User: What surface of the target does this binder cover?

Expert: It covers a patch of strands and loops on DELTA-sagatoxin-Srs1a, from Acanthomorphata, including a proline-rich loop. The binder is an 83-residue helical minibinder that faces this patch with helices 1 and 4. All structures and outcomes here are computed by prediction, with nothing measured in an assay.

User: These are the starting sequences.

Target: MPHRSCSIEINNSSGCYTLANPRVFTESGCCEVPLPPMLGPCSAASALFNKTTGAATGAVGVFTYDLFNADLNDYSHVMAVMFSVPYDRNLYSNWFAVGIFERGNDCDYNLYDIMYNGSENNFVRAKADGSCISFEGDYVIVSASMSDSGEAVLRVDINDTGMY

Binder: SSEHLDNQKEYFRSLAEQRGMPEDDINLFEEWFEAVRSGKISADEIAEKVESQDFEEDDRKFLLTIAKYLDELMKAVKEMDAQ

The two are predicted to dock like this:
Amino acid sequence: MPHRSCSIEINNSSGCYTLANPRVFTESGCCEVPLPPMLGPCSAASALFNKTTGAATGAVGVFTYDLFNADLNDYSHVMAVMFSVPYDRNLYSNWFAVGIFERGNDCDYNLYDIMYNGSENNFVRAKADGSCISFEGDYVIVSASMSDSGEAVLRVDINDTGMY
Amino acid sequence: SSEHLDNQKEYFRSLAEQRGMPEDDINLFEEWFEAVRSGKISADEIAEKVESQDFEEDDRKFLLTIAKYLDELMKAVKEMDAQ
Repeated sequence: MPHRSCSIEINNSSGCYTLANPRVFTESGCCEVPLPPMLGPCSAASALFNKTTGAATGAVGVFTYDLFNADLNDYSHVMAVMFSVPYDRNLYSNWFAVGIFERGNDCDYNLYDIMYNGSENNFVRAKADGSCISFEGDYVIVSASMSDSGEAVLRVDINDTGMY
Repeated sequence: SSEHLDNQKEYFRSLAEQRGMPEDDINLFEEWFEAVRSGKISADEIAEKVESQDFEEDDRKFLLTIAKYLDELMKAVKEMDAQ
């Protein structure tokens, strides 16, 4: 059975935002190296999602972080990242999405389904080819790129918007 | 705050369940999590316990990462609760 994985690399390059309270929904596969509970400004982290051991599965899911601004002591938004490394890469392609949702949205099948199949104004989605996509919120921009591989690398970068 | 710790405990349990870790192993780790939260042991002691316990090797690696994050979480919660 071919191995399937999605390696997550997150760089928080914002000056004032902390990523906190991670949540994960796996549609296929499981989390091998978990996301850290907090990721402060100018910091980086990694995580790893693998196929289910001994099974013909992909590595597919969505994770979220609350976006916390220490200067305002306020958080009202959630960063969401959807990733899909399918088991059958002859029939399906790698896909990914990034967005910013309001707090109160759960990290569950519905969020995954919206980001994989849906069409809303709170995220952008692309087929993985190494090219970068970006979603611009009010205060931060979330950028990502994903490799077209059965063992994919998904890079996520958070930056301040040019408006502040 | 204890709310942050409750949220993170649920997060870790959910990940352990999703990866198919035996419930007895999850419950044991949660006992250690609670012992750290209550101050009965340090986060360093959890890593030692994980290394000495008879876990499957992939589960041990997963739990060692969580133990590291628990230490970081306790420091962050202390800073947040400073009033």

Each mutant is compared with the template, the best design so far. Evaluate the effect of Y69M on affinity.

Expert: Predicted affinity decreases. Binder Tyr69, in helix 4, lies against the target loop from Pro34 to Pro37 and hydrogen-bonds to the Pro34 backbone. Methionine keeps the packing but loses that bond. Aromatic rings stack well on proline, so both ring and hydroxyl may matter.

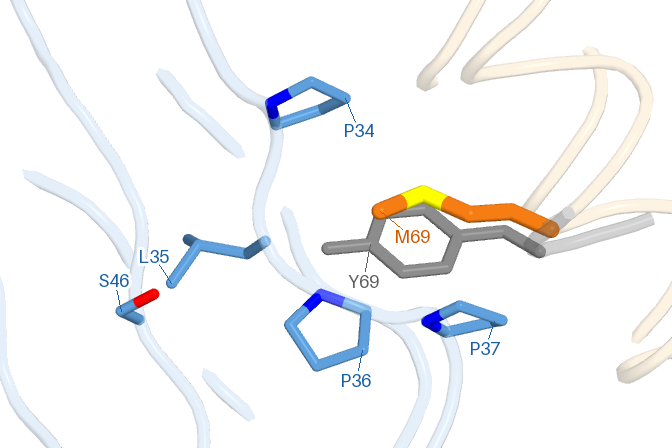
Y69M beside target Pro34 to Pro37 and Ser46, with the old side chain gray, the new one orange and target residues blue. In every panel, a dashed line is a polar contact in that particular model; the text counts only contacts that most of the models share.

User: Does Q8R with Y69E improve affinity?

Expert: No, predicted affinity drops sharply. In the template, binder Gln8 in helix 1 and Tyr69 both touch target Pro37; the mutant cannot be placed reliably on the target. Charges probably suit this nonpolar loop poorly, though neither mutation can be blamed alone.

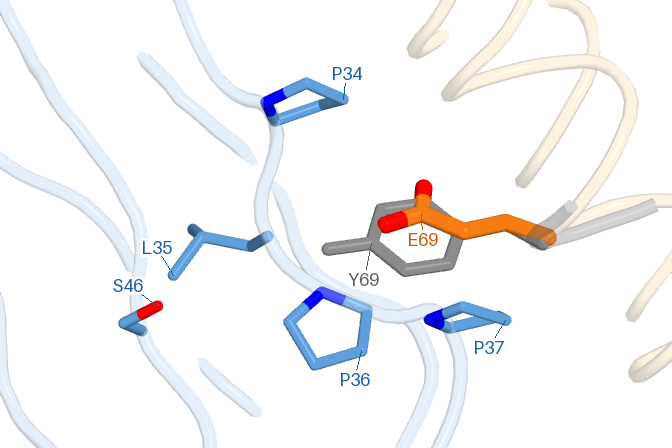
Y69E with target Pro34 to Pro37 and Ser46.

User: What happens to binding with Q18D and Y69R?

Expert: Binding probably deteriorates. Binder Asp18, in helix 1, keeps the glutamine's hydrogen bond to target Thr26. Arg69 bonds to the backbone of target Pro34 and Ser46 but leaves Leu35, and binder Phe62 loses contact with Pro34. Hydrogen bonding may not replace the tyrosine's fit, although Q18D could share the cost.

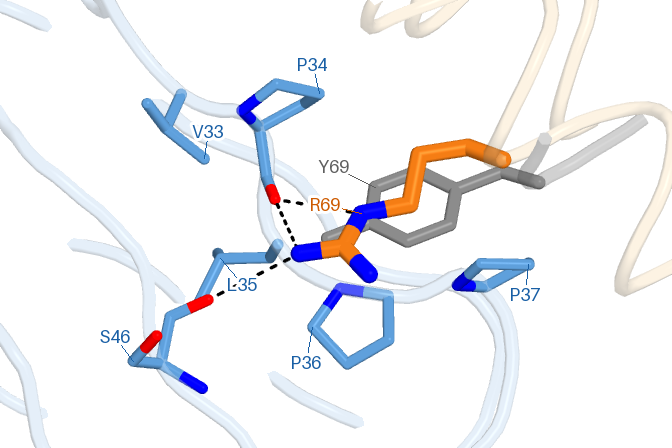
Y69R with target Val33 to Pro37 and Ser46.

User: Is V36A expected to keep, gain or lose binding?

Expert: It is likely to keep it. Binder position 36 is in helix 2, and neither valine nor alanine makes lasting contact with the target. The starting design remains the template.

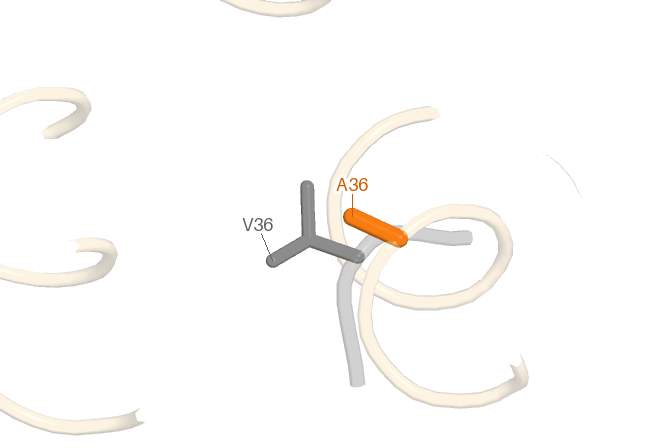
V36A, with no target residue near enough to draw.

User: Evaluate the effect of L15V.

Expert: Predicted affinity increases greatly. Binder Leu15, in helix 1, touches target Val24 and Cys31, while the shorter valine touches only Cys31. Meanwhile, binder Tyr11 gains contact with target Val24 and Pro34, and binder Ile66 with Pro34. Less bulk may let the helices settle closer, though those same gains appear in the Q18D and Y69R mutant, so they cannot be the whole explanation. L15V enters the template.

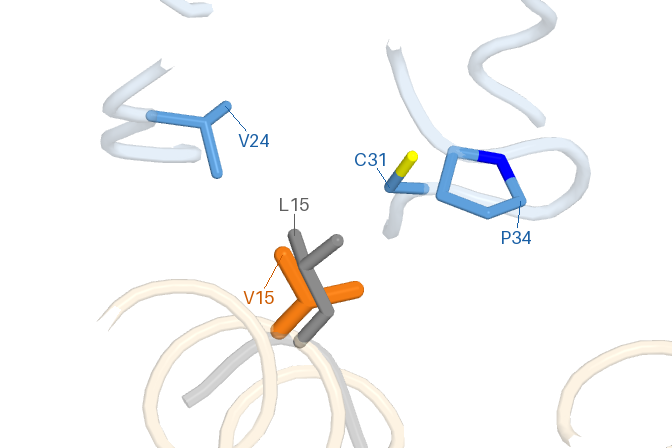
L15V with target Val24, Cys31 and Pro34.

User: Does R19D improve affinity?

Expert: No, predicted affinity falls steeply. Binder Arg19, in helix 1, forms a salt bridge with target Glu32 in the starting design; in the current template, its contact is a hydrogen bond to the Cys31 backbone. Aspartate also bonds there and touches Cys30, but binder His4 loses its bond to target Asn21, and binder Tyr11 leaves target Arg23. A negative charge near Glu32 is a plausible cause.

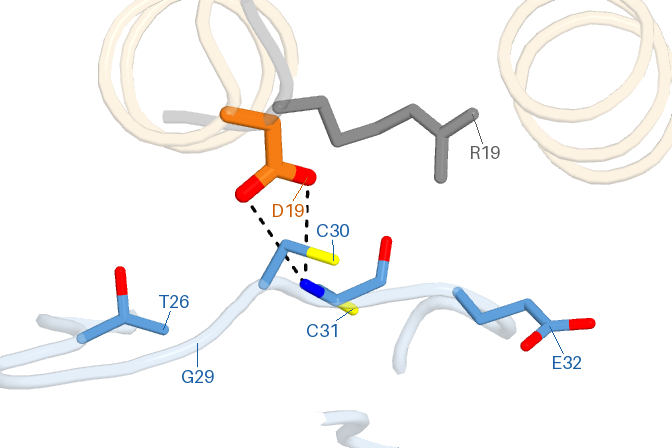
R19D with target Thr26 and Gly29 to Glu32.

User: What happens to binding with A76L?

Expert: Binding probably stays level. Binder Ala76, in helix 4, only grazes target Met38. Leucine rests against it, and binder Val15 reaches target Val24, but the added nonpolar contact brings no clear benefit. The template keeps alanine.

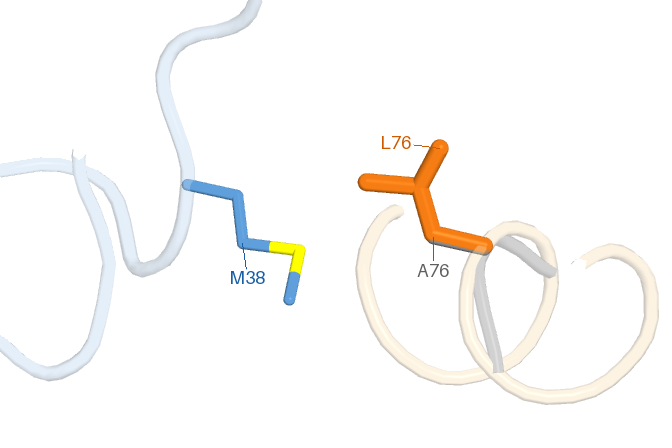
A76L with target Met38.

User: Should Q18Y with R19K keep, gain or lose binding?

Expert: It is likely to lose a great deal. Binder Gln18 hydrogen-bonds to the backbone of target Val24 and Thr26, and to the Thr26 side chain. Tyrosine trades these bonds for packing along Val24, Phe25 and Thr26. Binder Lys19 stays positive but only skims target Cys30 to Glu32, without arginine's backbone bond, and binder Tyr11 leaves target Pro34. This strand surface seems to favor polar partners, though the two mutations' effects cannot be separated.

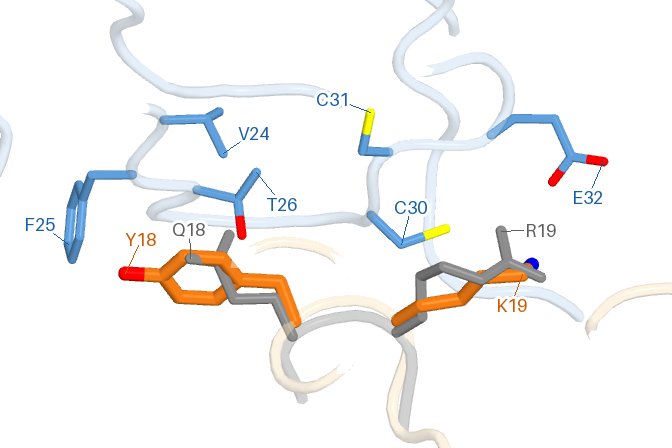
Q18Y and R19K with target Val24 to Thr26 and Cys30 to Glu32.

User: Evaluate the effect of Q8M with T65L.

Expert: There is no discernible effect on predicted affinity. Binder Met8 touches target Pro37, as glutamine does. In helix 4, Leu65 keeps threonine's contact with target Pro34 and adds Val33, while binder Tyr11 loses target Arg23. Both mutations may be neutral, or they may offset each other. Neither is kept.

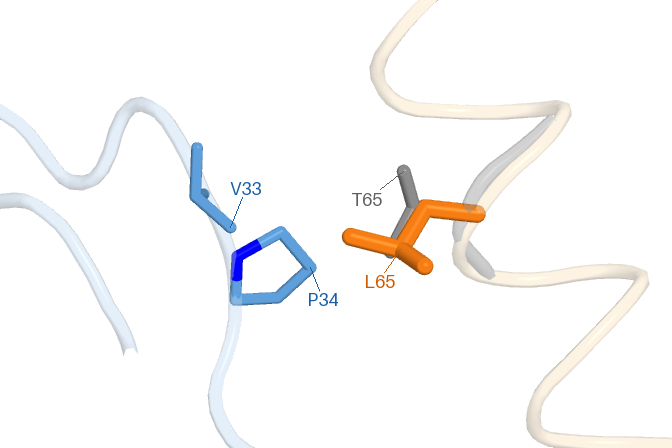
T65L with target Val33 and Pro34.

User: Does Y11H with L73A improve affinity?

Expert: No, predicted affinity is steady. Binder Tyr11, in helix 1, spans target Pro22 to Val24, Pro34 and Leu35, and bonds to the Leu35 backbone; histidine touches only Pro22. In helix 4, Ala73 gives up leucine's contacts with target Pro37 and Met38. Binder His4 also loses its bond to target Asn21, while binder Val15 gains target Val24. The contacts do not explain why so much loss is tolerated. The template is unchanged.

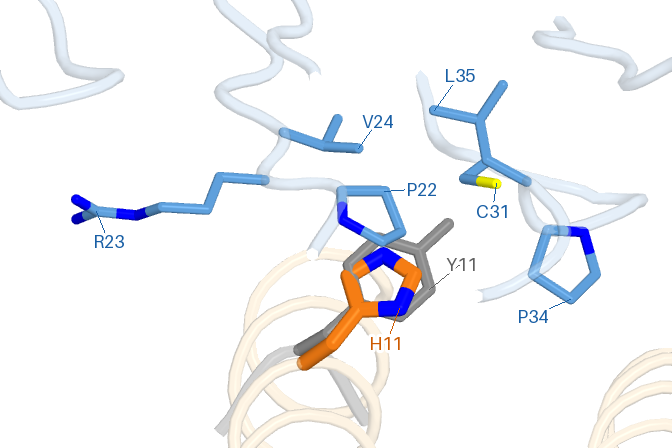
Y11H with target Pro22 to Val24, Cys31, Pro34 and Leu35.

User: What happens to binding with N7H and R19V?

Expert: Binding probably deteriorates severely. Binder Asn7, in helix 1, hydrogen-bonds to target Asn21, whereas histidine merely touches it. Binder Val19 just brushes target Cys30 and Cys31, with a short side chain that cannot hydrogen-bond, and binder Tyr11 leaves target Arg23. Either mutation could be responsible, though the result fits a preference for Arg19.

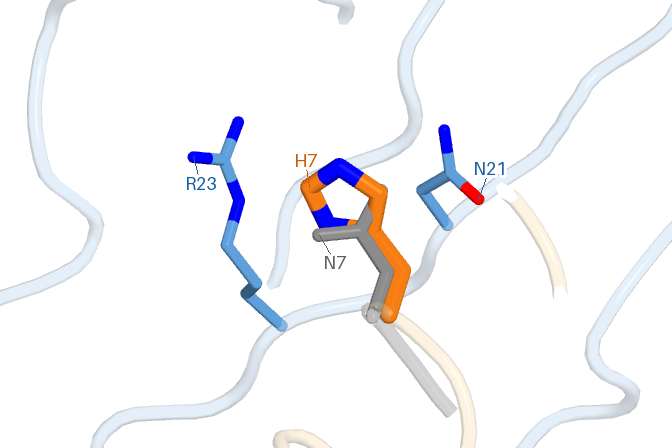
N7H with target Asn21 and Arg23.

User: Is Y69L expected to keep, gain or lose binding?

Expert: It is likely to lose binding heavily. Binder Leu69 still meets target Pro34, Pro36 and Pro37, but lacks tyrosine's contact with Leu35 and its bond to the Pro34 backbone. As with methionine, hydrophobicity alone seems insufficient.

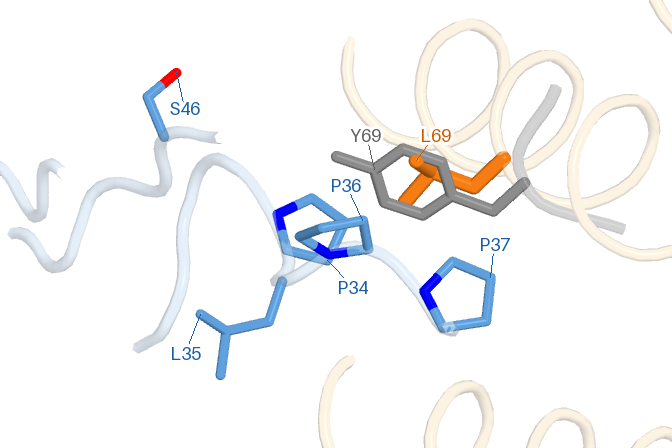
Y69L with target Pro34 to Pro37 and Ser46.

User: Evaluate the effect of R19E.

Expert: Predicted affinity decreases sharply. Binder Glu19 bonds to the target's Cys31 backbone, like arginine, and lies against Cys30 and Cys31, while binder Tyr11 again loses target Arg23. Both acids fare badly despite retaining a backbone bond, which suggests repulsion from target Glu32 or the loss of arginine's long, positive side chain.

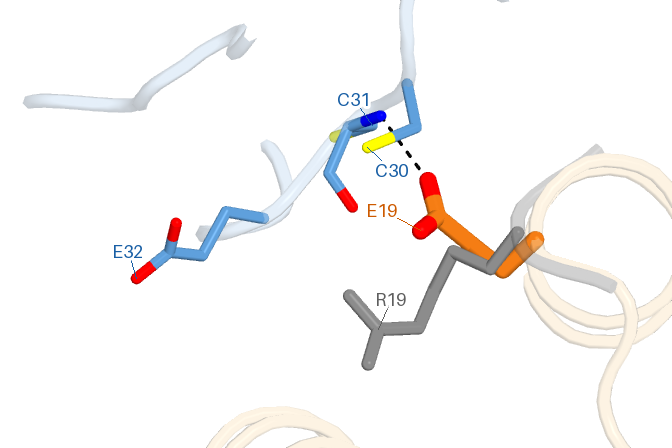
R19E with target Cys30, Cys31 and Glu32.

User: Does R19A with F62Q improve affinity?

Expert: No, predicted affinity drops a long way. The mutations remove both the arginine that bonds to target Cys31 and the ring of binder Phe62, in helix 4, that rests on target Pro34. No dependable bound arrangement emerges, so there are no new contacts to interpret, and either change could be the cause.

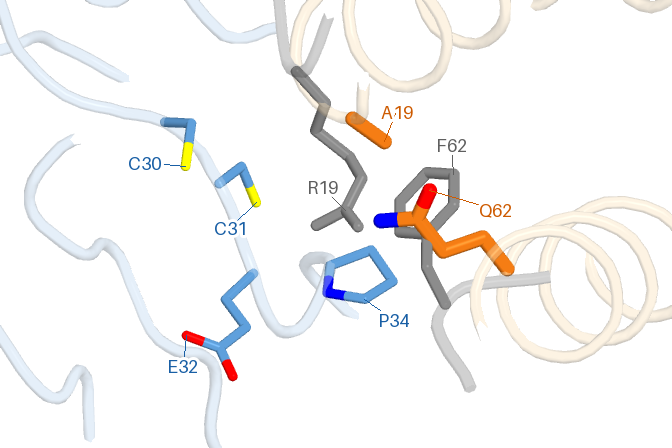
R19A and F62Q with target Cys30 to Glu32 and Pro34.

User: What happens to binding with Q8F?

Expert: Binding probably improves. Binder position 8 touches target Pro37 before and after, with no new partners. A flat aromatic face plausibly covers the proline ring better than glutamine does. Methionine here, paired with T65L, brings no gain, so shape may count as well as hydrophobicity. Q8F joins L15V in the template.

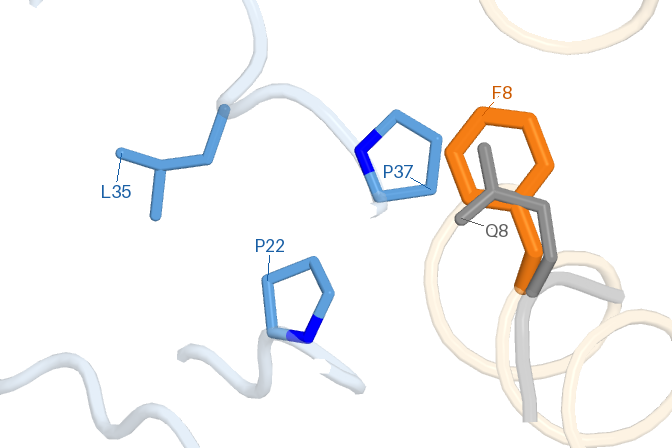
Q8F with target Pro22, Leu35 and Pro37.

User: Should F62R keep, gain or lose binding?

Expert: It is likely to lose much of it. Binder Phe62 rests on target Pro34, and with arginine there the prediction finds no trustworthy placement for the binder. Although target Glu32 is nearby, a positive charge apparently cannot replace the nonpolar ring, in line with the mutant containing F62Q.

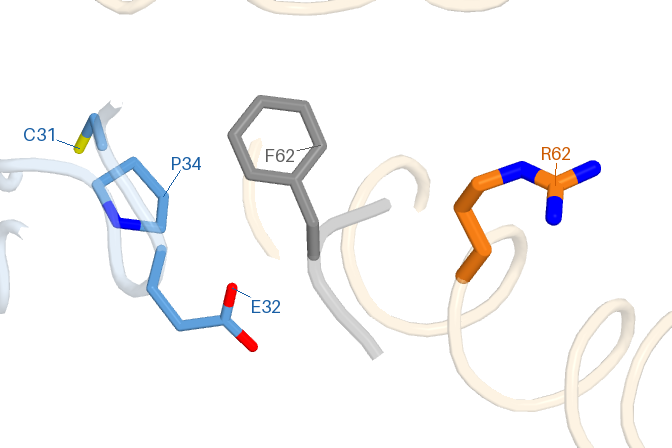
F62R laid onto the template's pose, with target Cys31, Glu32 and Pro34.

User: Evaluate the effect of H4F with I46L.

Expert: Predicted affinity increases. Binder His4, early in helix 1, bonds to target Asn21 and touches Met38 and Phe68. Phenylalanine gives up the bond but packs against Ala20, Asn21, Met38 and Phe68, a mostly nonpolar group. Binder position 46, in helix 3, has no lasting target contact with either side chain. That makes H4F the likelier contributor, but an indirect effect of I46L cannot be excluded. Both enter the template.

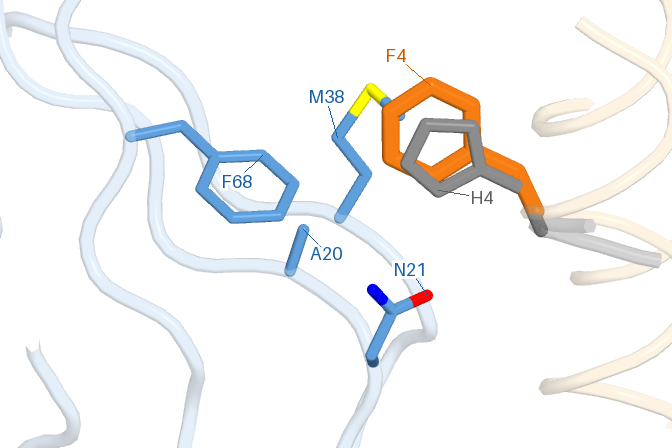
H4F with target Ala20, Asn21, Met38 and Phe68.

User: Which design is best overall?

Expert: The one carrying H4F, Q8F, L15V and I46L. It is predicted to bind far better than the starting design, with a confidently modelled interface.

Final binder: SSEFLDNFKEYFRSVAEQRGMPEDDINLFEEWFEAVRSGKISADELAEKVESQDFEEDDRKFLLTIAKYLDELMKAVKEMDAQ

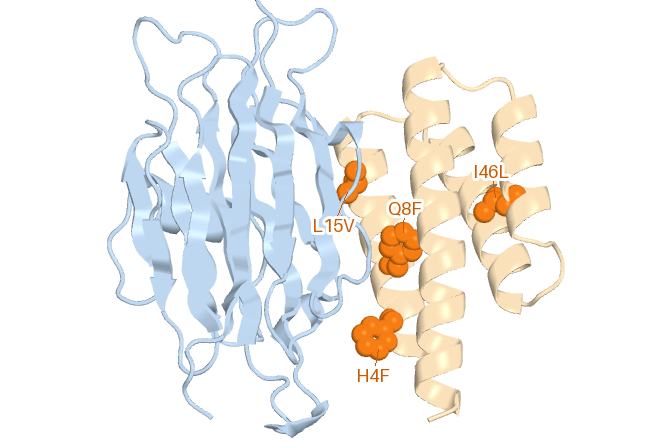
The final complex, with the target pale blue, the binder pale orange and side chains that differ from the start as orange spheres.

User: What does this target want from a binder?

Expert: The predictions favor aromatic rings against the target's prolines: binder Phe62 on Pro34, Phe8 on Pro37, and Tyr69 along the loop with a hydrogen bond to the Pro34 backbone. They also favor the compact Val15 beside target Cys31, and Arg19 bonding to the Cys31 backbone near Glu32.

Evidence from paired mutations is less certain, but supports binder Phe4 against target Met38 and Phe68, and hydrogen bonds from binder Asn7 to target Asn21 and binder Gln18 to target Val24 and Thr26. Binder positions 11, 36, 65, 73 and 76 tolerate the changes tried, even though Tyr11 touches the target extensively.

The predictions argue against replacing binder Arg19, especially with an acid, against polar or charged side chains at position 62, and against trading Tyr69 for an aliphatic or charged residue.